# Reshaping a nanobody against a Terrabacter DUF306 protein

Our target is a DUF306 domain-containing protein from Terrabacter: MVDEVLAGTTWVVEQVGGVVTTDPRPQLSFDAEGRVTGSTGVNRVMGRYEAADGMLAVLDAATTRMAGPPEAMEQEQRLLAVLSEPQPLVVDGDHLRLGDAETVALLARPAGT

Our starting binder is a nanobody, numbered sequentially along its chain: QVQLQESGGGLVQAGGSLRLSCAASGNSSSLDDVGWYRQAPGKEREFVAAIDSDGETHYADSVKGRFTISRDNAKNTVYLQMNSLKPEDTAVYYCASFSDGYWGQGTQVTVSS

Predicted starting complex, target first:
């Protein structure tokens, strides 16, 4: 059973690894069955997620491994690095934040806003 | 809900060939972006090949020139043709559907020297 704070939500990543994202921006969708899917901006990404006790963990992540421009590949690497470790998680209506408030690993807004 | 079924694995001598299939059924999303991954005992799952909805393909360096991924949209099936097999190709091979976030159950490939 997953924490319902993320279930059924889709997010556009605006900042990752301390760097403001550029188009195509990464997106992440979380379902009610513990699956995360989305895009790194270059590649599709998928995995399993667990969200509990203020923490997000992504397990068994996989990507399609297409090549893209250097800046987009750096953006992808930052996203994958953030997802590779358990992260403090805050969702407050208009924002999803991973990481500490002092060291923000990722900031995202709901898709379609 | 999409169900993915891998088939075509088995035991083969080094230098031989196998063709793996990944077929989708159930509540179908079409197979948009599909990847093949493999996991040998005691190792992490590694990327093998991917094909996107436009038919573009990507391969891990270790399999380039030997493996070919393809799709048959009429059959909702993705194939992995594996030629010039080596003992290090021994693994369980999984397909993944990135649009839905599902993995297949895996098919064993064993390459004897």
């Amino acid at each position: 059973m997953v924490d319902e704070v993320l279930a059924g939500t889709t997010w556009v990543v605006e900042q990752v690894g301390g760097v403001v994202t550029t188009d195509p921006r990464p997106q992440l969708s979380f379902d009610a069955e513990g699956r995360v899917t989305g895009s790194t901006g270059v590649n599709r990404v998928m995995g399993r997620y667990e969200a509990a006790d203020g923490m997000l963990a992504v397990l068994d992540a996989a990507t399609t491994r297409m090549a893209g421009p250097p800046e987009a590949m750096e953006q992808e690497q930052r996203l994958l690095a953030v997802l590779s470790e358990p992260q403090p998680l805050v969702v407050d209506g208009d924002h999803l934040r991973l990481g500490d408030a002092e060291t923000v690993a990722l900031l995202a807004r709901p898709a379609g806003t | 809900q999409v169900q993915l079924q891998e088939s075509g694995g088995g035991l083969v001598q080094a230098g031989g060939s196998l063709r793996l299939s990944c077929a989708a059924s159930g509540n179908s999303s079409s197979l948009d972006d599909v990847g093949w991954y493999r996991q040998a005992p005691g190792k992490e799952r590694e990327f093998v090949a991917a094909i996107d909805s436009d038919g573009e393909t990507h391969y891990a360096d270790s399999v380039k020139g030997r493996f070919t991924i393809s799709r048959d949209n009429a059959k909702n099936t993705v194939y992995l043709q594996m030629n010039s097999l080596k003992p290090e190709d021994t693994a369980v091979y999984y397909c993944a559907s990135f649009s839905d976030g599902y993995w297949g159950q895996g098919t064993q490939v064993t390459v004897s020297s």

All structures here are computed, and every effect on binding is a model's judgment of the interface rather than a measurement.

## F98D/G101A

We begin in the binder's CDR3. F98 packs against target R44, V45, M46, A62, T63 and T64, and its backbone hydrogen-bonds to R44. G101 grazes target R35, T37 and M46.

Predicted affinity decreases, and the model cannot place the binder confidently. A small, charged aspartate probably cannot replace the ring's broad packing, though the alanine may also contribute.

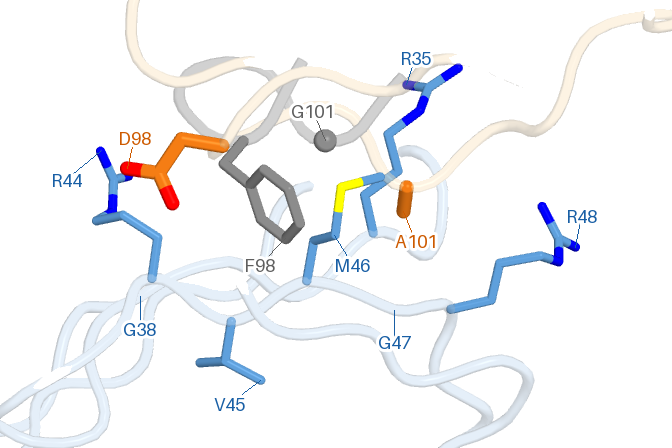
F98D/G101A overlaid on the earlier pose near target R35, R44 and M46, with old side chains gray, new ones orange and target residues blue. Throughout, dashed lines are the polar contacts of just the one model drawn; the text goes by what most predictions agree on, which may be fewer bonds.

## S97W/G101H/Y102F

Staying in CDR3, we change S97, which brushes target M46, along with G101 and Y102, which rests on target R35.

The predicted effect is negative, with no reliable pose. Two small residues become bulky and a hydroxyl disappears, so we cannot single out a cause.

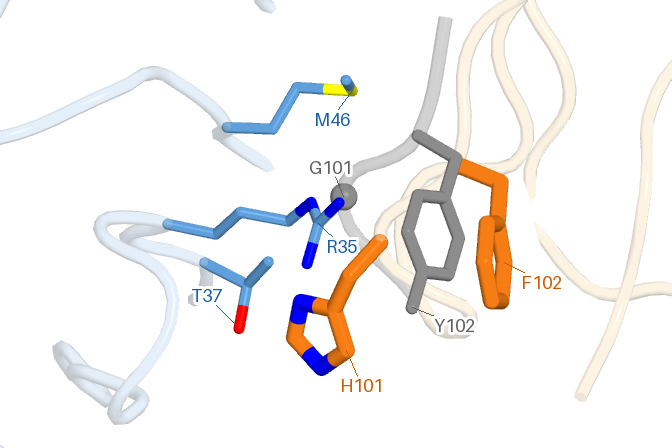
G101H/Y102F overlaid on the earlier pose beside target R35, T37 and M46.

## G101P

Now we change only G101, with its light touch on target R35, T37 and M46.

Predicted affinity is lower, and the docking is uncertain. Proline restricts the backbone and adds bulk, so the loop may need glycine's flexibility or small size.

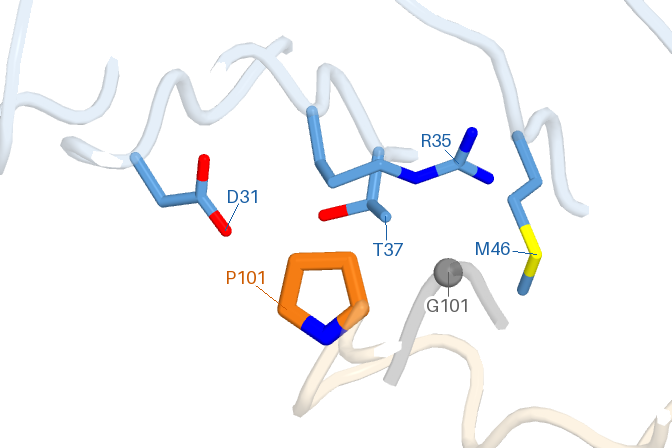
G101P near target R35, T37 and M46.

## D52N/H58D

Let's move to CDR2, where D52 skims target M66 and H58 packs against it.

Predicted affinity increases, and this candidate becomes the running best. N52 now packs on M66, while D58 contacts both M66 and target R65. A neutral amide may suit the methionine better than a carboxylate, and D58 may benefit from the nearby arginine, although no salt bridge appears. Either mutation could be responsible.

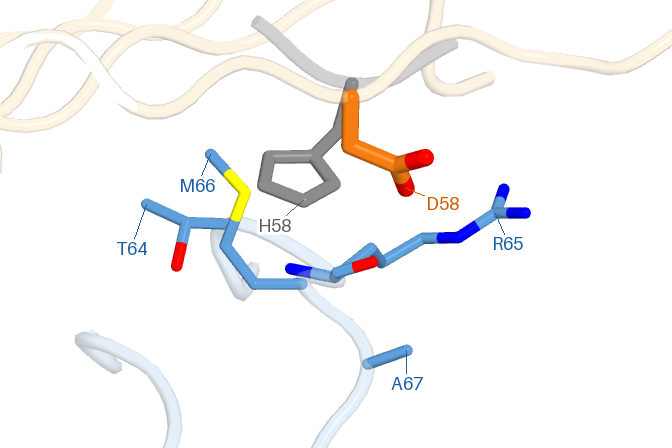
H58D beside target T64, R65 and M66.

## F98E/Y102L

With N52 and D58 carried forward, we replace two CDR3 aromatics: F98, spanning target R44 to M46 and A62 to T64, and Y102, on target R35.

Predicted affinity is much lower, and no dependable pose emerges. Glutamate could in principle pair with R44, but it is probably a poor substitute for a flat, nonpolar ring. The leucine's share is unknown.

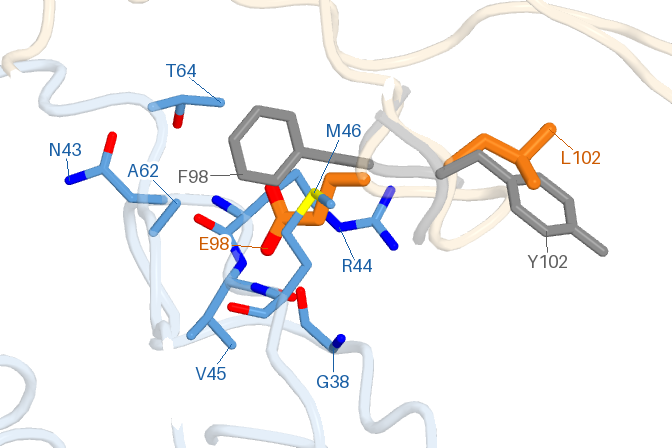
F98E/Y102L overlaid on the earlier pose near target R44, M46 and T64.

## F98L/G101R

This candidate puts leucine in F98's broad contact patch and arginine at G101, next to target R35, T37 and M46.

The predicted effect is strongly negative, leaving the binder's placement unclear. Leucine stays hydrophobic but covers less surface, while arginine brings bulk and positive charge near R35. Both could hurt.

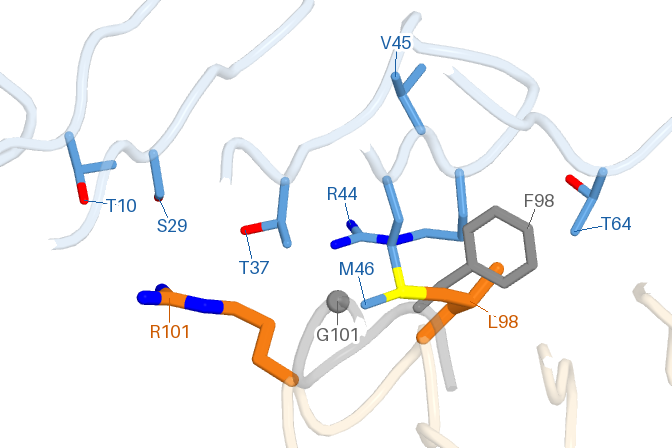
F98L/G101R near target T37, R44 and M46.

## I51T/N52H/T57W

Back in CDR2, N52 packs on target M66, which I51 and T57 only brush.

Predicted affinity decreases, and the model finds no convincing arrangement. Position 51 usually faces a nanobody's core, so threonine might unsettle the loop, but the two new rings are also possible causes.

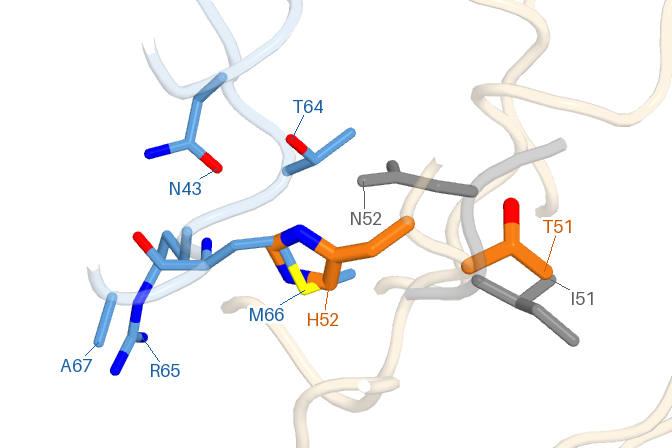
I51T/N52H overlaid on the earlier pose near target T64, R65 and M66.

## D33N/N52D/F98T

Here we alter all three loops. D33 in CDR1 forms a salt bridge with target R44, N52 sits against target M66, and F98 supplies the widest contact.

We see a large decrease in predicted affinity, with no trustworthy pose. Losing the ring is a plausible reason, but this candidate also removes a charge pair and reverses an earlier mutation.

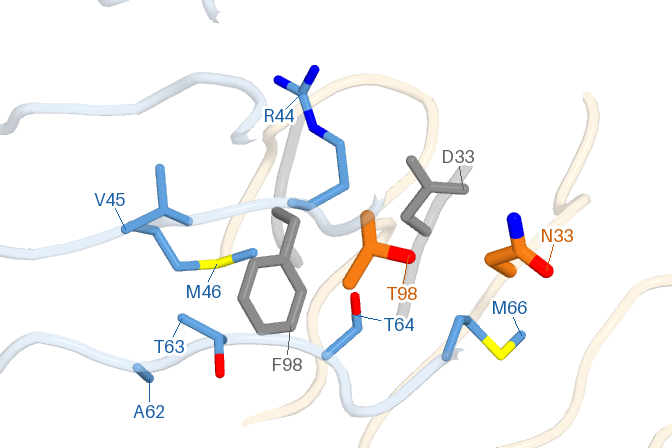
D33N/F98T near target R44, M46 and T64.

## N52Y/E56F/F98L

Next, aromatics replace N52, which packs on target M66, and E56, which grazes it. F98, against target R44 and its neighbors, becomes leucine.

Predicted affinity is far lower, and the pose is unresolved. Aromatic rings often pack well with methionine, but here they may crowd it or fail to make up for losing F98.

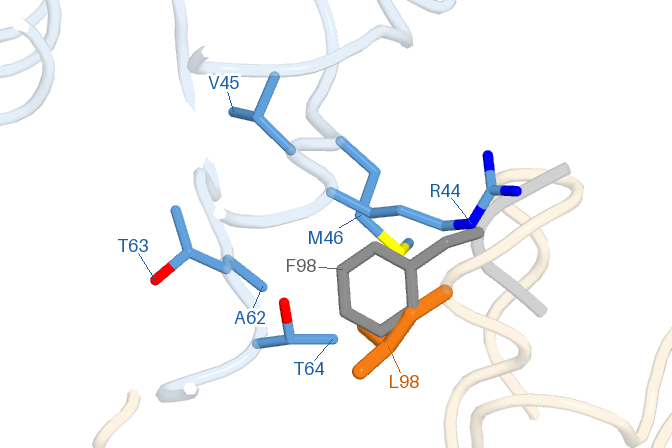
F98L beside target R44, V45, M46 and A62 to T64.

## L31F/D58Y/G101F

L31 in CDR1 has no consistent target contact, D58 lies against target R65 and M66, and G101 skims target R35, T37 and M46. All three become aromatic.

The predicted effect is negative by a wide margin, and the binder has no settled position. Crowding at 101 would fit the earlier candidates, although it is not isolated here.

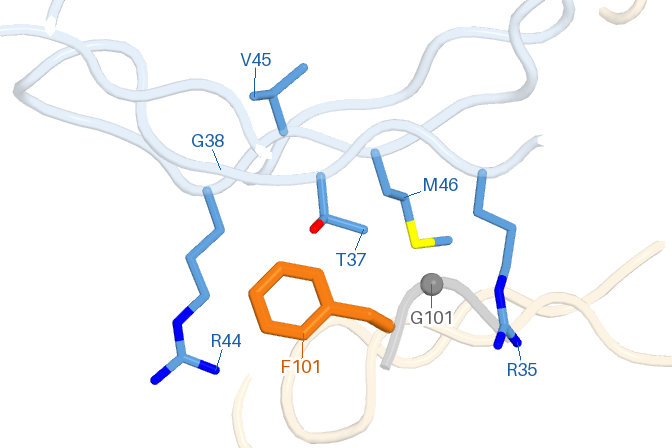
G101F near target R35, T37 and M46.

## S97N/F98L/G101S

These three CDR3 residues all meet target M46, with F98 packing against it and S97 and G101 touching lightly.

Predicted affinity is lower, again without a credible pose. Even fairly modest substitutions may disturb this loop, but because 98 and 101 change together, we cannot separate their roles.

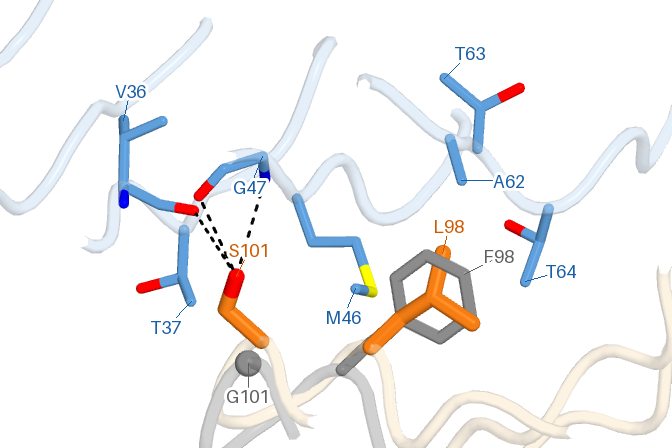
F98L/G101S near target T37, M46 and A62.

## T57Y/S97W

Now we enlarge two marginal contacts, T57 at target M66 and S97 at target M46.

Predicted affinity is essentially unchanged, so we keep the running best. Both rings still only graze their partners, and D58 loses its contact with target R65. The extra bulk apparently adds little interface. Since W97 is tolerated here, the earlier S97W/G101H/Y102F result more likely reflects position 101 or 102.

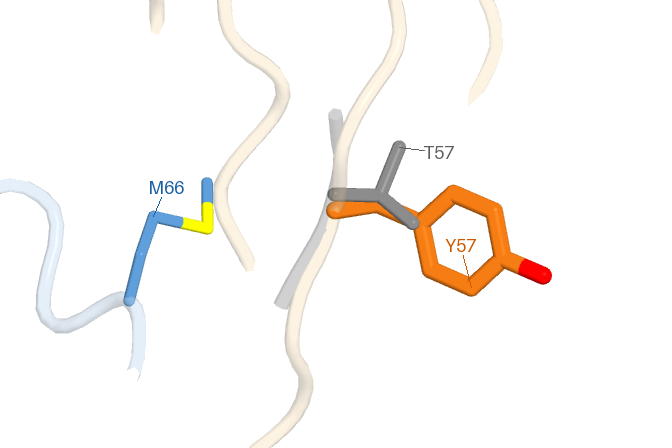
T57Y near target M66.

## N52S/G101P/Y102N

This candidate shortens N52, on target M66, and Y102, on target R35, and puts proline at the lightly touching G101.

Predicted affinity decreases sharply, and the docking is unreliable. G101P was already unfavorable alone, and the two shorter side chains may give up further packing.

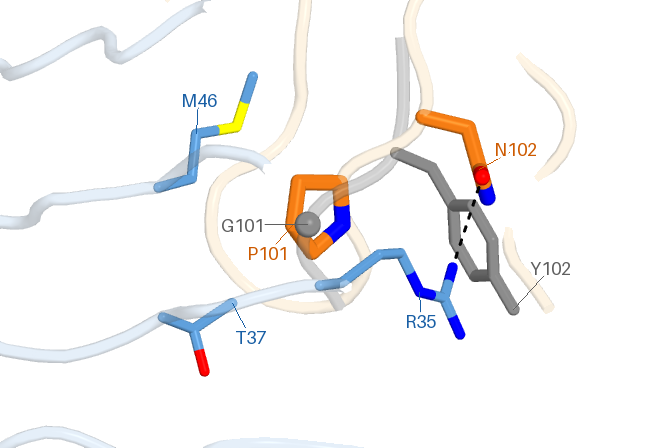
G101P/Y102N near target R35, T37 and M46.

## T57L

We return to T57, at the fringe of target M66, with a single mutation.

The predicted effect is neutral, and the running best stands. L57 makes no lasting target contact. Together with the tyrosine result, this suggests that position 57 contributes little to the interface.

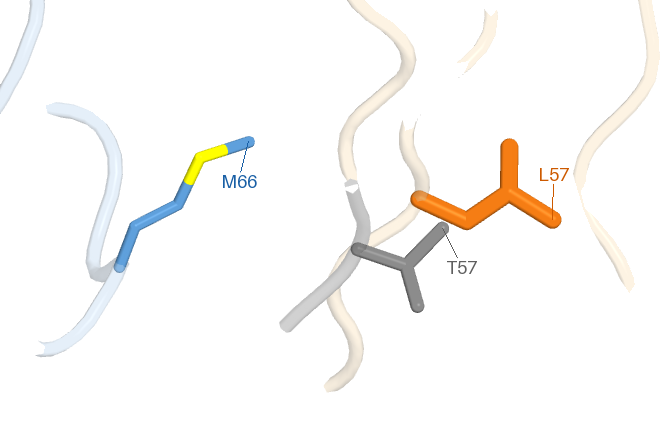
T57L near target M66.

## D58S

Another single mutation in CDR2 replaces D58, which packs against target R65 and M66.

Predicted affinity is much higher, giving us a new running best. S58 keeps the M66 contact, no longer packs on R65, and gains a hydrogen bond to the backbone of target T64. A small, neutral hydroxyl probably fits against this backbone better than aspartate, histidine or tyrosine. Notice that the nearby arginine does not make an acid the best choice.

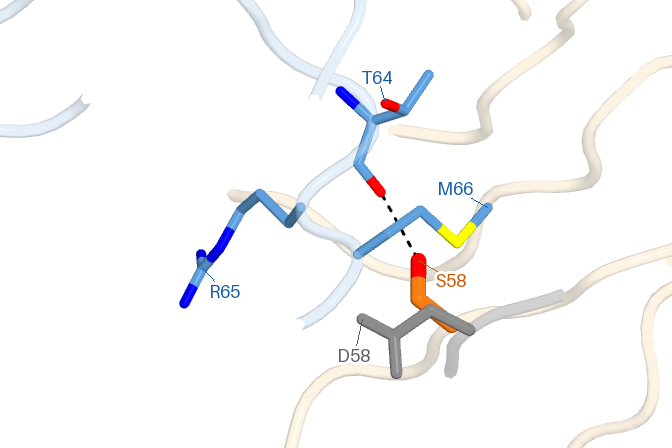
D58S beside target T64, R65 and M66.

## D32N/S99Q/Y102I

In the running best, now carrying S58, D32 in CDR1 forms a salt bridge with target R44. S99 brushes target T37 and R44, while Y102 both packs on and hydrogen-bonds to target R35.

The predicted effect is positive, and we carry all three mutations forward. N32 has no steady contact, Q99 remains peripheral, and I102 packs on R35 without the hydrogen bond. The binder's D33 also loses its salt bridge to R44. These contacts do not explain the gain, and we cannot credit any one mutation.

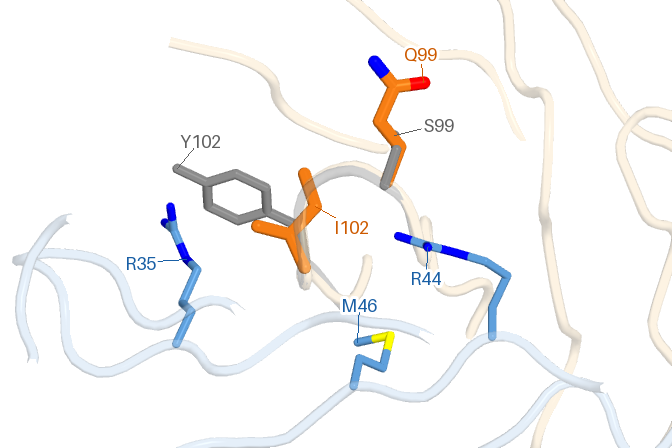
S99Q/Y102I near target R35, R44 and M46.

## G101D/I102K

Here we introduce opposite charges at G101, which grazes target R35, T37 and M46, and I102, which packs on R35.

There is a steep decrease in predicted affinity, and no pose is well supported. Lysine may be repelled by R35, while aspartate may cost the loop the room or flexibility that glycine allows.

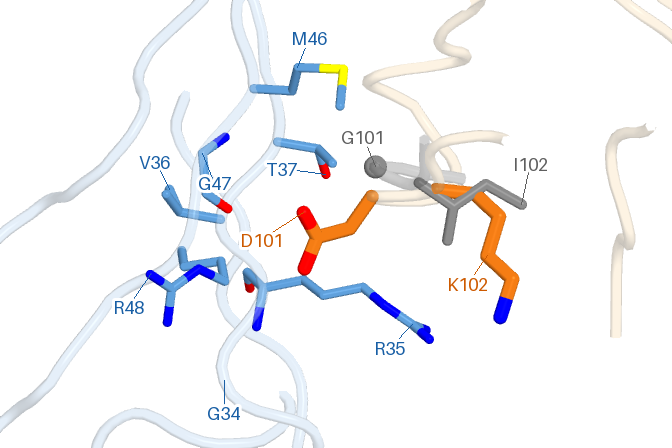
G101D/I102K overlaid on the earlier pose near target R35, T37 and M46.

## What the predictions favor

The best design overall carries D32N/D52N/H58S/S99Q/Y102I. Its interface is confidently modelled, and its predicted affinity is far higher than at the start.

Its sequence is: QVQLQESGGGLVQAGGSLRLSCAASGNSSSLNDVGWYRQAPGKEREFVAAINSDGETSYADSVKGRFTISRDNAKNTVYLQMNSLKPEDTAVYYCASFQDGIWGQGTQVTVSS

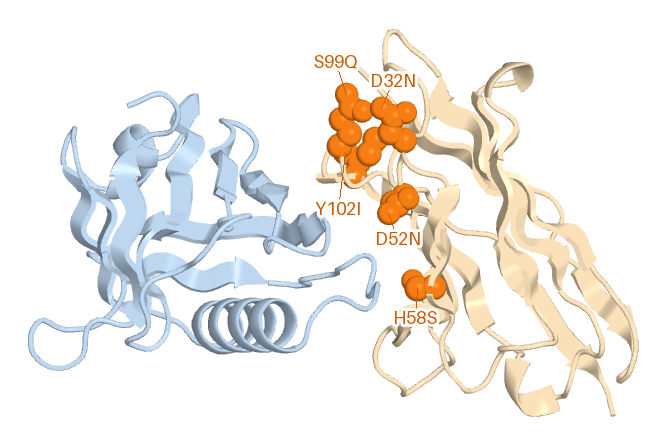
The whole final complex, with the target pale blue, the binder pale orange and the side chains that differ from the start as orange spheres.

So what does this target want? The predictions favor phenylalanine at binder position 98, bridging the target's R44 to M46 strand and A62 to T64 loop, and glycine at 101. Every candidate changing either has lower predicted affinity, although only G101P is tested alone.

Around them, binder A96 and framework W103 pack on target M46, F47 and A50 meet the target loop, and Y37 packs on target A62 and hydrogen-bonds to the T63 backbone. These positions are never varied, so their support comes from the modelled structure alone.

In CDR2, the clearest preference is a small hydrogen-bonding serine at 58, reaching the backbone of target T64, while N52 and E56 pack on target M66. At 102, tyrosine or isoleucine can rest against target R35. Binder D33 packs on target R44, but salt bridges to that arginine appear dispensable.

The predictions discourage replacing F98 or G101 and suggest caution with positive charge beside target R35. They show no benefit from the extra bulk tried at 57 and 97.